The target is cytidylate kinase from Alphaproteobacteria.

Target sequence: MKPIIITIDGEAASGKGTIAKFIKKEFNFFHIDSGMYYRKIAKIIIEKKIVLNKKKEISDFIEKYKKIDFTNNKSLRSLKISKKSSEIAKIKKIRNLINLNQKRLVKANLKKYPGFVIDGRDIGSVVFKNADIKLYINTNQKIRAKRRYKELIDRGERIIYSNVLNEIKIRDEKDKNRKYSPLIIPENAIIIDNSCNLQNTKKLIKNLIIKKLSNKSKNANKYRKK

Starting nanobody, numbered sequentially along the chain: QVQLQESGGGLVQAGGSLRVSCAASGRTSSINSTAWFRQAPGKEREFLAAMTESTFTRYGDSVRGRFTISRDYAKNSVDLQLDGLRPEDTAVYYCAAGLAMILSAPGDLYDYWGQGTQVTVSS

The two are predicted to dock like this:
């Protein structure tokens, strides 16, 4: 029986990760945080002062960093890394590298888990177009800014709320207006407002997954009763 | 514990307008999303619009900016304004409510349904 694939797309700080972790815990699904991949590449670029302006520079970078290690990614949530990650997300070859690695990771773990949950910005529209459940998370821009502000303060960063709100506004415009893989609502996505009332959202998601698992069991048993 | 009642349907000439309303009764504080659907005879139920408690809205593609969902605080209802009506808009219009904050087309995501109100558009 093929495992279930769930995608979660949405704007920055929309709460995708919280929903993904809920699914992982409730159903023992394997969770892929797409944004972490971009942030790790951004950290490498910043620390090694890499320039990616020309096709050869990008190709050389792709060849050198074919496989990215996802383990123990502390210090990836800083404002500087967040800004760089959104810049490199516009580079098609970098997106293709990340997409290939995500698909490889799912294939490597197919028999270990009943399902996979992948959160990002183009997961249901580009990476796993045929996912069993596609979620798109809407969250009020002010609430997303408050969540990000609290995260940065809890990490010890000196930051002003209005600057965080402005960064969120700029990031939303960049994600919407990207020529390659813009942030769009995937075909057949369930659109969830995650601005409040998370408990009812979790119940709905839980019931969707249970129903999908039950339908696979019914189809498998259909021919045995003949 | 939640009952939905649609009103405002009727007969209208092409190009005209109607306003349909969805009134909720019972434990209405549990409602976090409201949606409008329609179903013409022999056709599948079609998503028209949804609104969440946080006032996010979404519209189905078929309505082309002709329909507007809004909350009427005086009537405690969620309304759908139907403008530029055409004969192909003839259908039973249904209100649905969800316990989750959803803006989605699949009707089985909604927990409560009204009985519908008929809208008939003559040429």

All structures and binding effects here are computed rather than measured, and may be mistaken.

I102R ranks far worse than the starting design, our first reference. In CDR3, the binder's Ile102 rests against Leu204 on a target helix, whereas with arginine there the nanobody cannot be placed reliably. The likely problem is a long, charged side chain entering a hydrophobic patch that offers nothing to make up for the water it must shed.

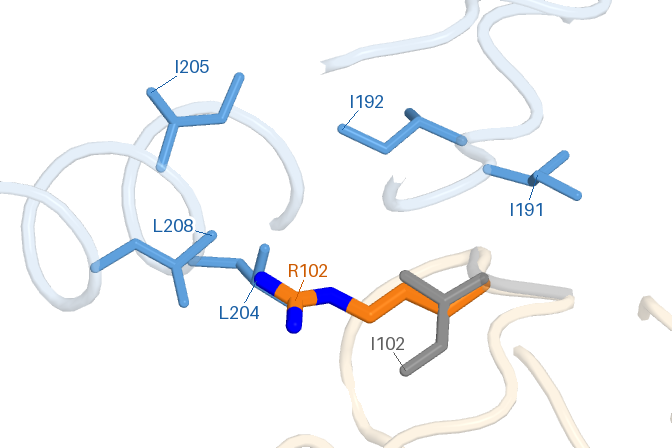
I102R laid onto the reference pose, with the old side chain gray, the new one orange, and target residues Ile191, Ile192, Leu204, Ile205 and Leu208 blue. These views use one predicted model apiece and draw its polar contacts as dashes; some don't hold up in repeat predictions, and the text doesn't count them.

With N32T+T52K+D108G, computed binding goes down sharply. In the reference, Asn32 of CDR1 hydrogen-bonds to the target's Asn197, Thr52 of CDR2 touches and hydrogen-bonds to its Asp193, and Asp108 of CDR3 forms a salt bridge with its Lys211. The mutant gives no trustworthy complex. Each replacement could disrupt a polar interaction, so none can be blamed alone.

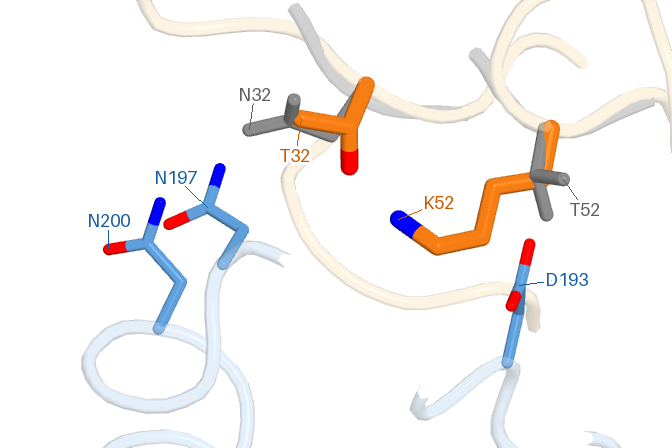
T52K and N32T laid onto the reference pose, with target residues Asp193, Asn197 and Asn200.

L99D comes out ahead in the prediction and becomes the reference. This CDR3 position hydrogen-bonds to the target's Asn200 through its backbone, both before and after. The differences lie further along the loop: Leu103 gains contact with the target's Asn138 and Asp193, while Ser104 leaves the target's Ile190 and now bonds to the Ile191 backbone through its own main chain. Aspartate gains no partner itself, so the benefit may come from how the loop settles.

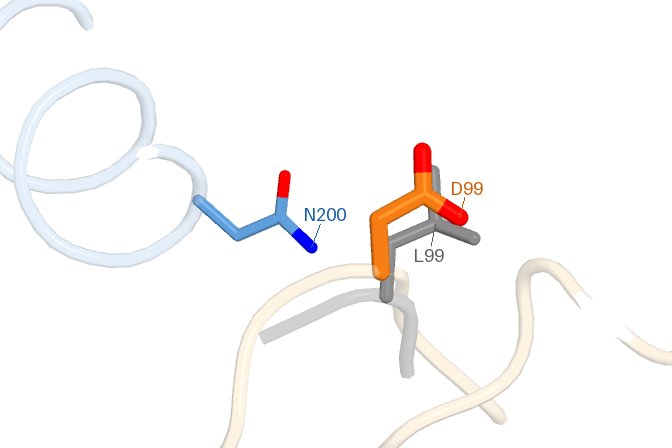
L99D beside the target's Asn200.

For T52I, predicted affinity is much lower. The binder's Thr52 hydrogen-bonds to the target's Asp193, and with isoleucine no convincing binding mode emerges. Both side chains are beta-branched, but isoleucine is larger and has no hydroxyl. This suggests that the carboxylate needs a small hydrogen-bond donor beside it, which would also fit the earlier loss in the mutant containing T52K.

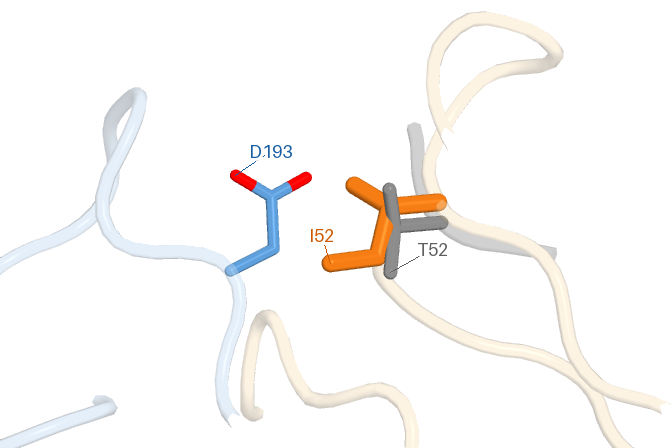
T52I laid onto the reference pose, next to the target's Asp193.

M101A improves the modelled interface and is carried forward with L99D. Met101 in CDR3 lies against the target's Asp193, Cys196 and Asn197. Alanine keeps the main-chain pairing with Asp193 and the contact with Cys196, and its backbone gains a hydrogen bond to the target's Thr201. Some contacts go, including the bond from the binder's Asn32 to the target's Asn197, while the binder's Ser104 returns to its original arrangement. A smaller side chain probably lets the backbone seat more comfortably.

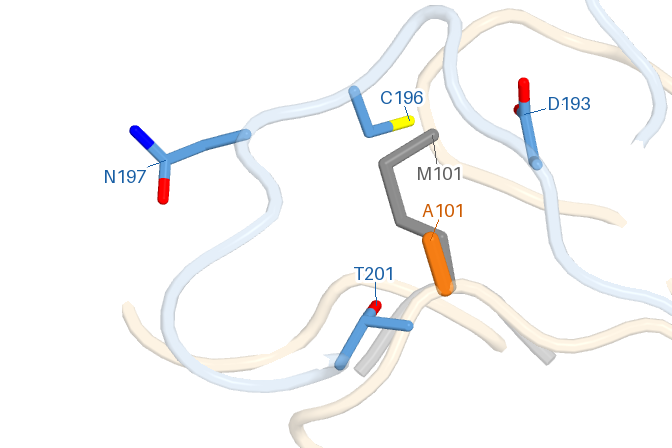
M101A among target residues Asp193, Cys196, Asn197 and Thr201.

A101K falls far behind this new reference in the prediction. Lysine retains the backbone bonds to the target's Asp193 and Thr201 and even adds packing against Asp193, though without a salt bridge. Elsewhere, the binder's Ser104 loses its bond to the target's Ile191 backbone. These modest changes hardly explain so large a drop, and the cost may lie in fitting bulk and charge into a tight spot.

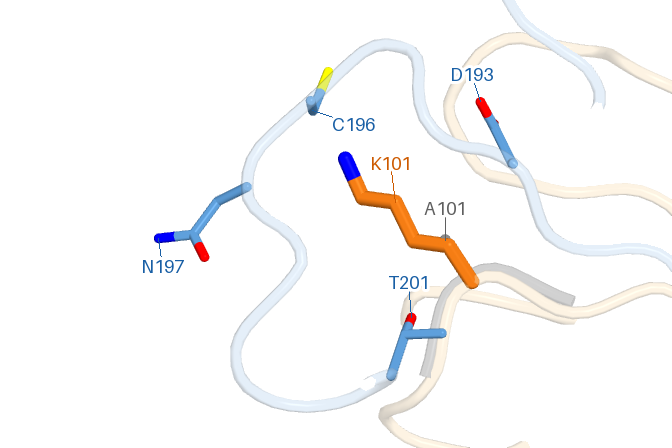
A101K with target residues Asp193, Cys196, Asn197 and Thr201.

P106L leaves computed binding essentially unchanged, and proline stays. Neither residue at this CDR3 position holds a lasting contact with the target. The binder's nearby Ser104 loses its contact with the target's Ile190 and its bond to the Ile191 backbone, apparently at little cost.

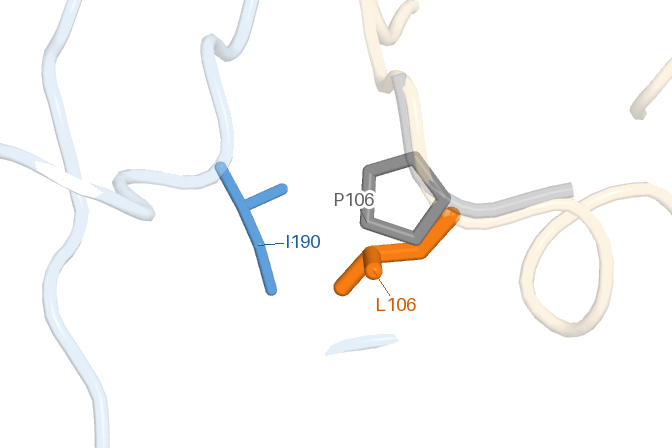
P106L near the target's Ile190.

R58Y ranks level with the reference and is not adopted. Arg58 in CDR2 leans on the target's Ile191, and tyrosine reaches both Ile191 and Ile185. The binder's Ile102 and Leu109 also pick up the target's Leu204 and Leu208, respectively. An aromatic ring is a reasonable match for these aliphatic side chains, but the extra packing brings no clear gain in this mutant.

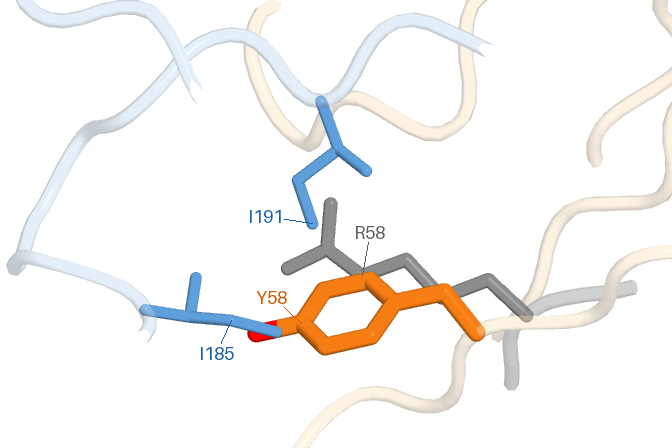
R58Y with the target's Ile185 and Ile191.

With S29G, predicted affinity holds steady and the reference stands. Neither serine nor glycine at this CDR1 position engages the target consistently, and no contacts change elsewhere, so the side chain appears dispensable.

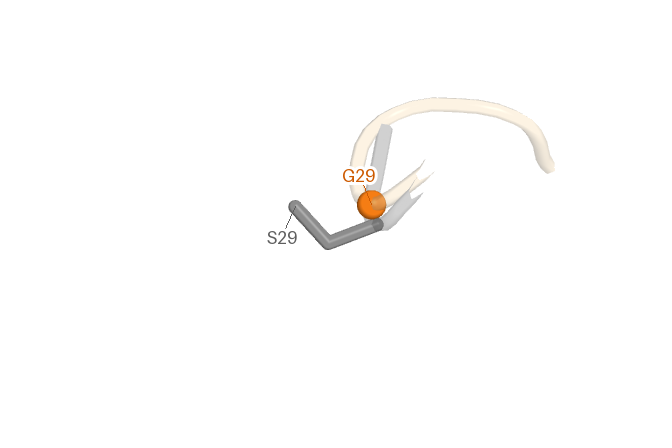
S29G, with no target residue close enough to be drawn.

D99P comes out about even in the prediction, so Asp99 remains. Proline still touches the target's Asn200, but the backbone hydrogen bond to it disappears, as might be expected of a residue with no amide hydrogen. Among other adjustments, the binder's Arg58 gains a bond to the target's Ala189 backbone, which may compensate. Since proline does as well as aspartate, the earlier gain from L99D probably does not depend on negative charge.

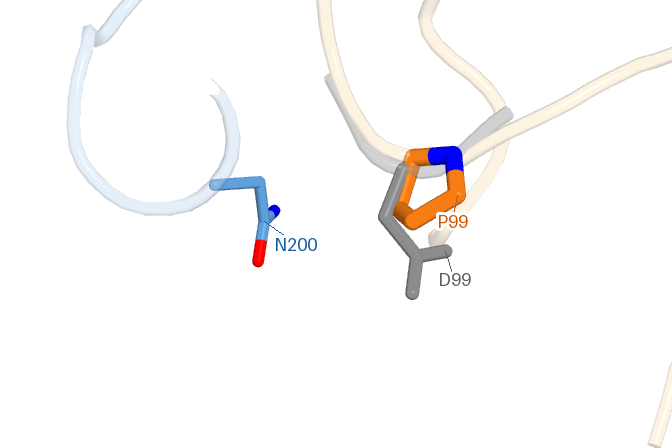
D99P beside the target's Asn200.

I31P makes no appreciable difference to the ranking and is left out. This CDR1 position has no persistent target partner with either side chain. The binder's Ser104 again loses its contact with the target's Ile190 and its bond to Ile191, another sign that these interactions are easily traded.

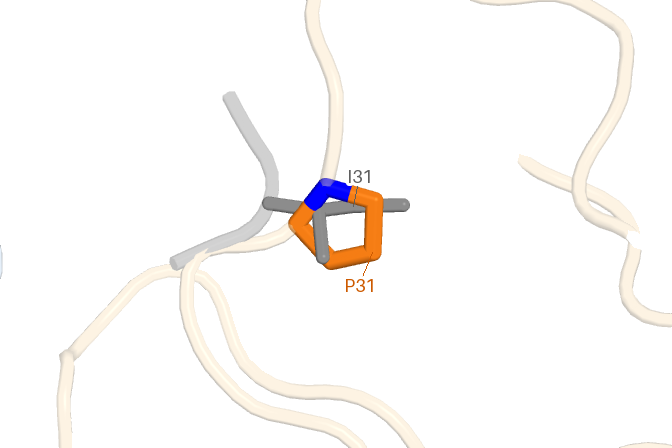
I31P, with no target residue near enough to show.

On making L103D, the modelled interface deteriorates severely. Leu103 in CDR3 pairs its backbone with that of the target's Ile191, a strand residue, and packs against it too. Aspartate loses both interactions and touches the target's Ile190 instead. The nanobody shifts, so that its Phe56 leaves the target's Thr139 and Asp193, and its Asp99 loses the bond to Asn200. A carboxylate is presumably too costly against this nonpolar surface, and the backbone pairing goes with it.

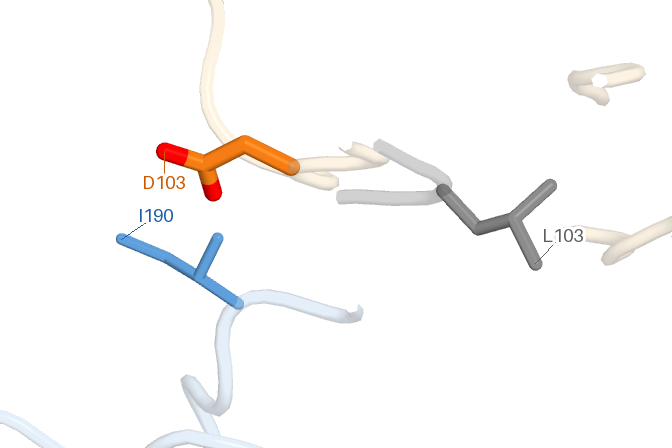
L103D with the target's Ile190, the old binder laid onto the new pose.

L103M ranks about the same as the reference, which keeps its leucine. Methionine preserves the backbone pairing and packing with the target's Ile191 and also reaches its Asn138. Set beside the aspartate result, this suggests that hydrophobic character matters more here than exact shape.

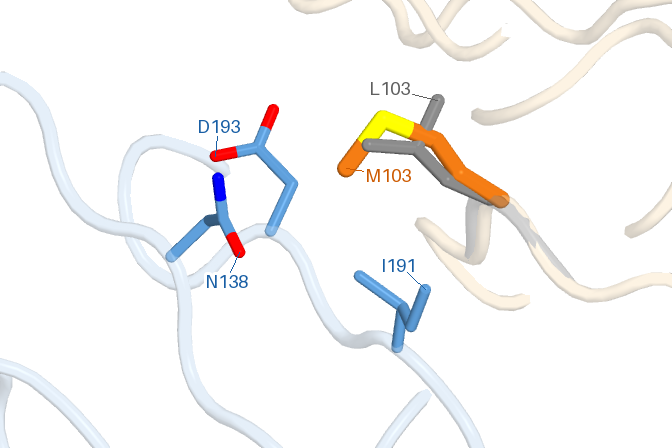
L103M among target residues Asn138, Ile191 and Asp193.

For S104N, computed binding scarcely moves, and serine is retained. Like Ser104, asparagine at this CDR3 position touches the target's Ile190 and bonds to the Ile191 backbone, and it adds a bond to the Ala189 backbone. The new bond may only repay the cost of taking the larger polar group out of water.

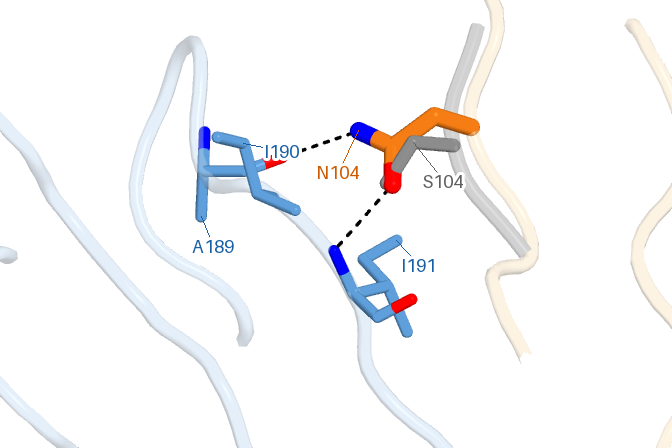
S104N alongside target residues Ala189, Ile190 and Ile191.

A101Y lowers predicted affinity, so alanine stays. Tyrosine keeps the main-chain pairing with the target's Asp193 and packs against Asp193, Cys196 and Asn200. However, the backbone bond to the target's Thr201 is lost, and the binder's Asp99 no longer packs against Asn200. Methionine, lysine and tyrosine all trail alanine despite their different chemistries, which points to size as the shared problem.

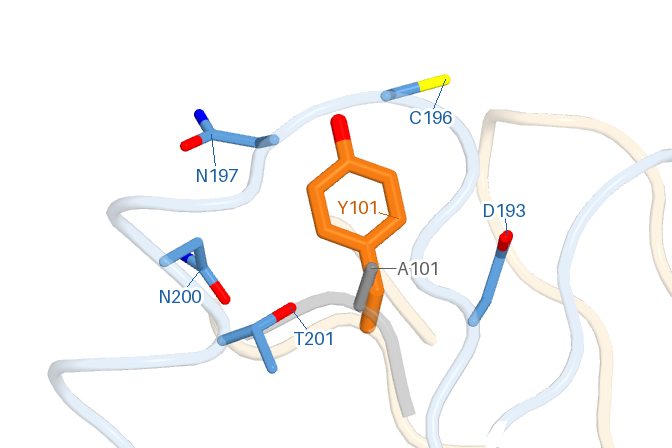
A101Y with target residues Asp193, Cys196, Asn197, Asn200 and Thr201.

R58Y+L103M+P106L ranks better and becomes the reference. Tyr58 again extends the arginine's contact from the target's Ile191 to Ile185, and Met103 holds Ile191 as leucine does. Leu106 just grazes the target's Asn188 and Ile190, where proline has no steady contact. Elsewhere in CDR3, Ala100 gains the target's Asn200 and Ile102 settles onto its Ile190 and Ile192, while Ser104 gives up its bond to Ile191. Each replacement is neutral alone, so small benefits may be adding up or helping one another, and none can take the credit.

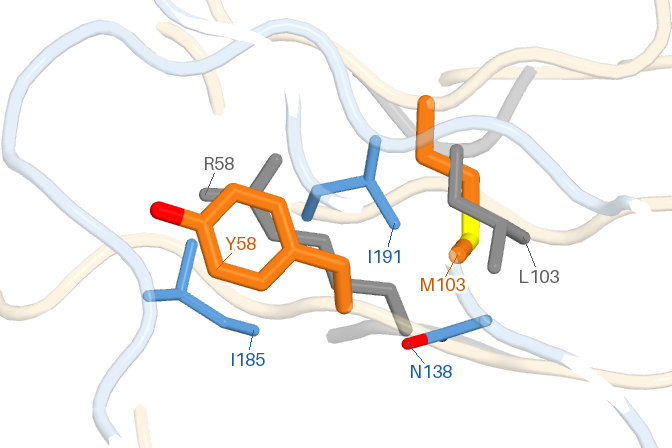
L103M and R58Y with target residues Asn138, Ile185 and Ile191.

The best design overall is therefore R58Y+L99D+M101A+L103M+P106L. It ranks far better than the starting nanobody, and its interface is predicted with confidence.

Final sequence: QVQLQESGGGLVQAGGSLRVSCAASGRTSSINSTAWFRQAPGKEREFLAAMTESTFTYYGDSVRGRFTISRDYAKNSVDLQLDGLRPEDTAVYYCAAGDAAIMSALGDLYDYWGQGTQVTVSS

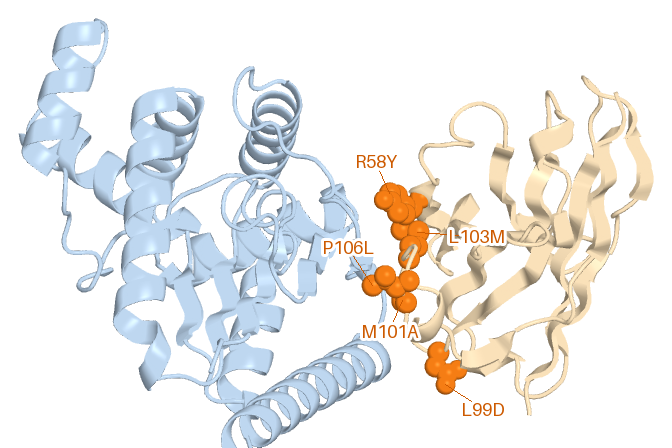
The whole final complex, with the target pale blue, the binder pale orange, and side chains that differ from the start as orange spheres.

Against this target, the predictions favor a CDR3 that runs along the strand from Ile190 to Asp193, with binder positions 101 and 103 pairing backbone to backbone with Asp193 and Ile191. Position 101 does best with a small side chain, alanine, and position 103 with a hydrophobic one, leucine or methionine. The binder's nonpolar Ala100, Ile102 and Leu109 together cover the target's Ile190, Ile192 and Leu204. At binder position 99, next to the target's Asn200, aspartate is preferred to leucine, and proline serves about as well.

In CDR2, the favored design offers the small hydroxyl side chains of Thr52 and Ser54 to the target's Asp193 and lays Phe56 over its Asn138 and Thr139, although Ser54 and Phe56 are never varied. The binder's Tyr58, Met103 and Leu106 help as a set, while its positions 29, 31 and 104 tolerate the replacements tried. The predictions argue against charge at binder positions 102 and 103, bulk at 101, and exchanging the hydroxyl at 52 for a larger nonpolar group.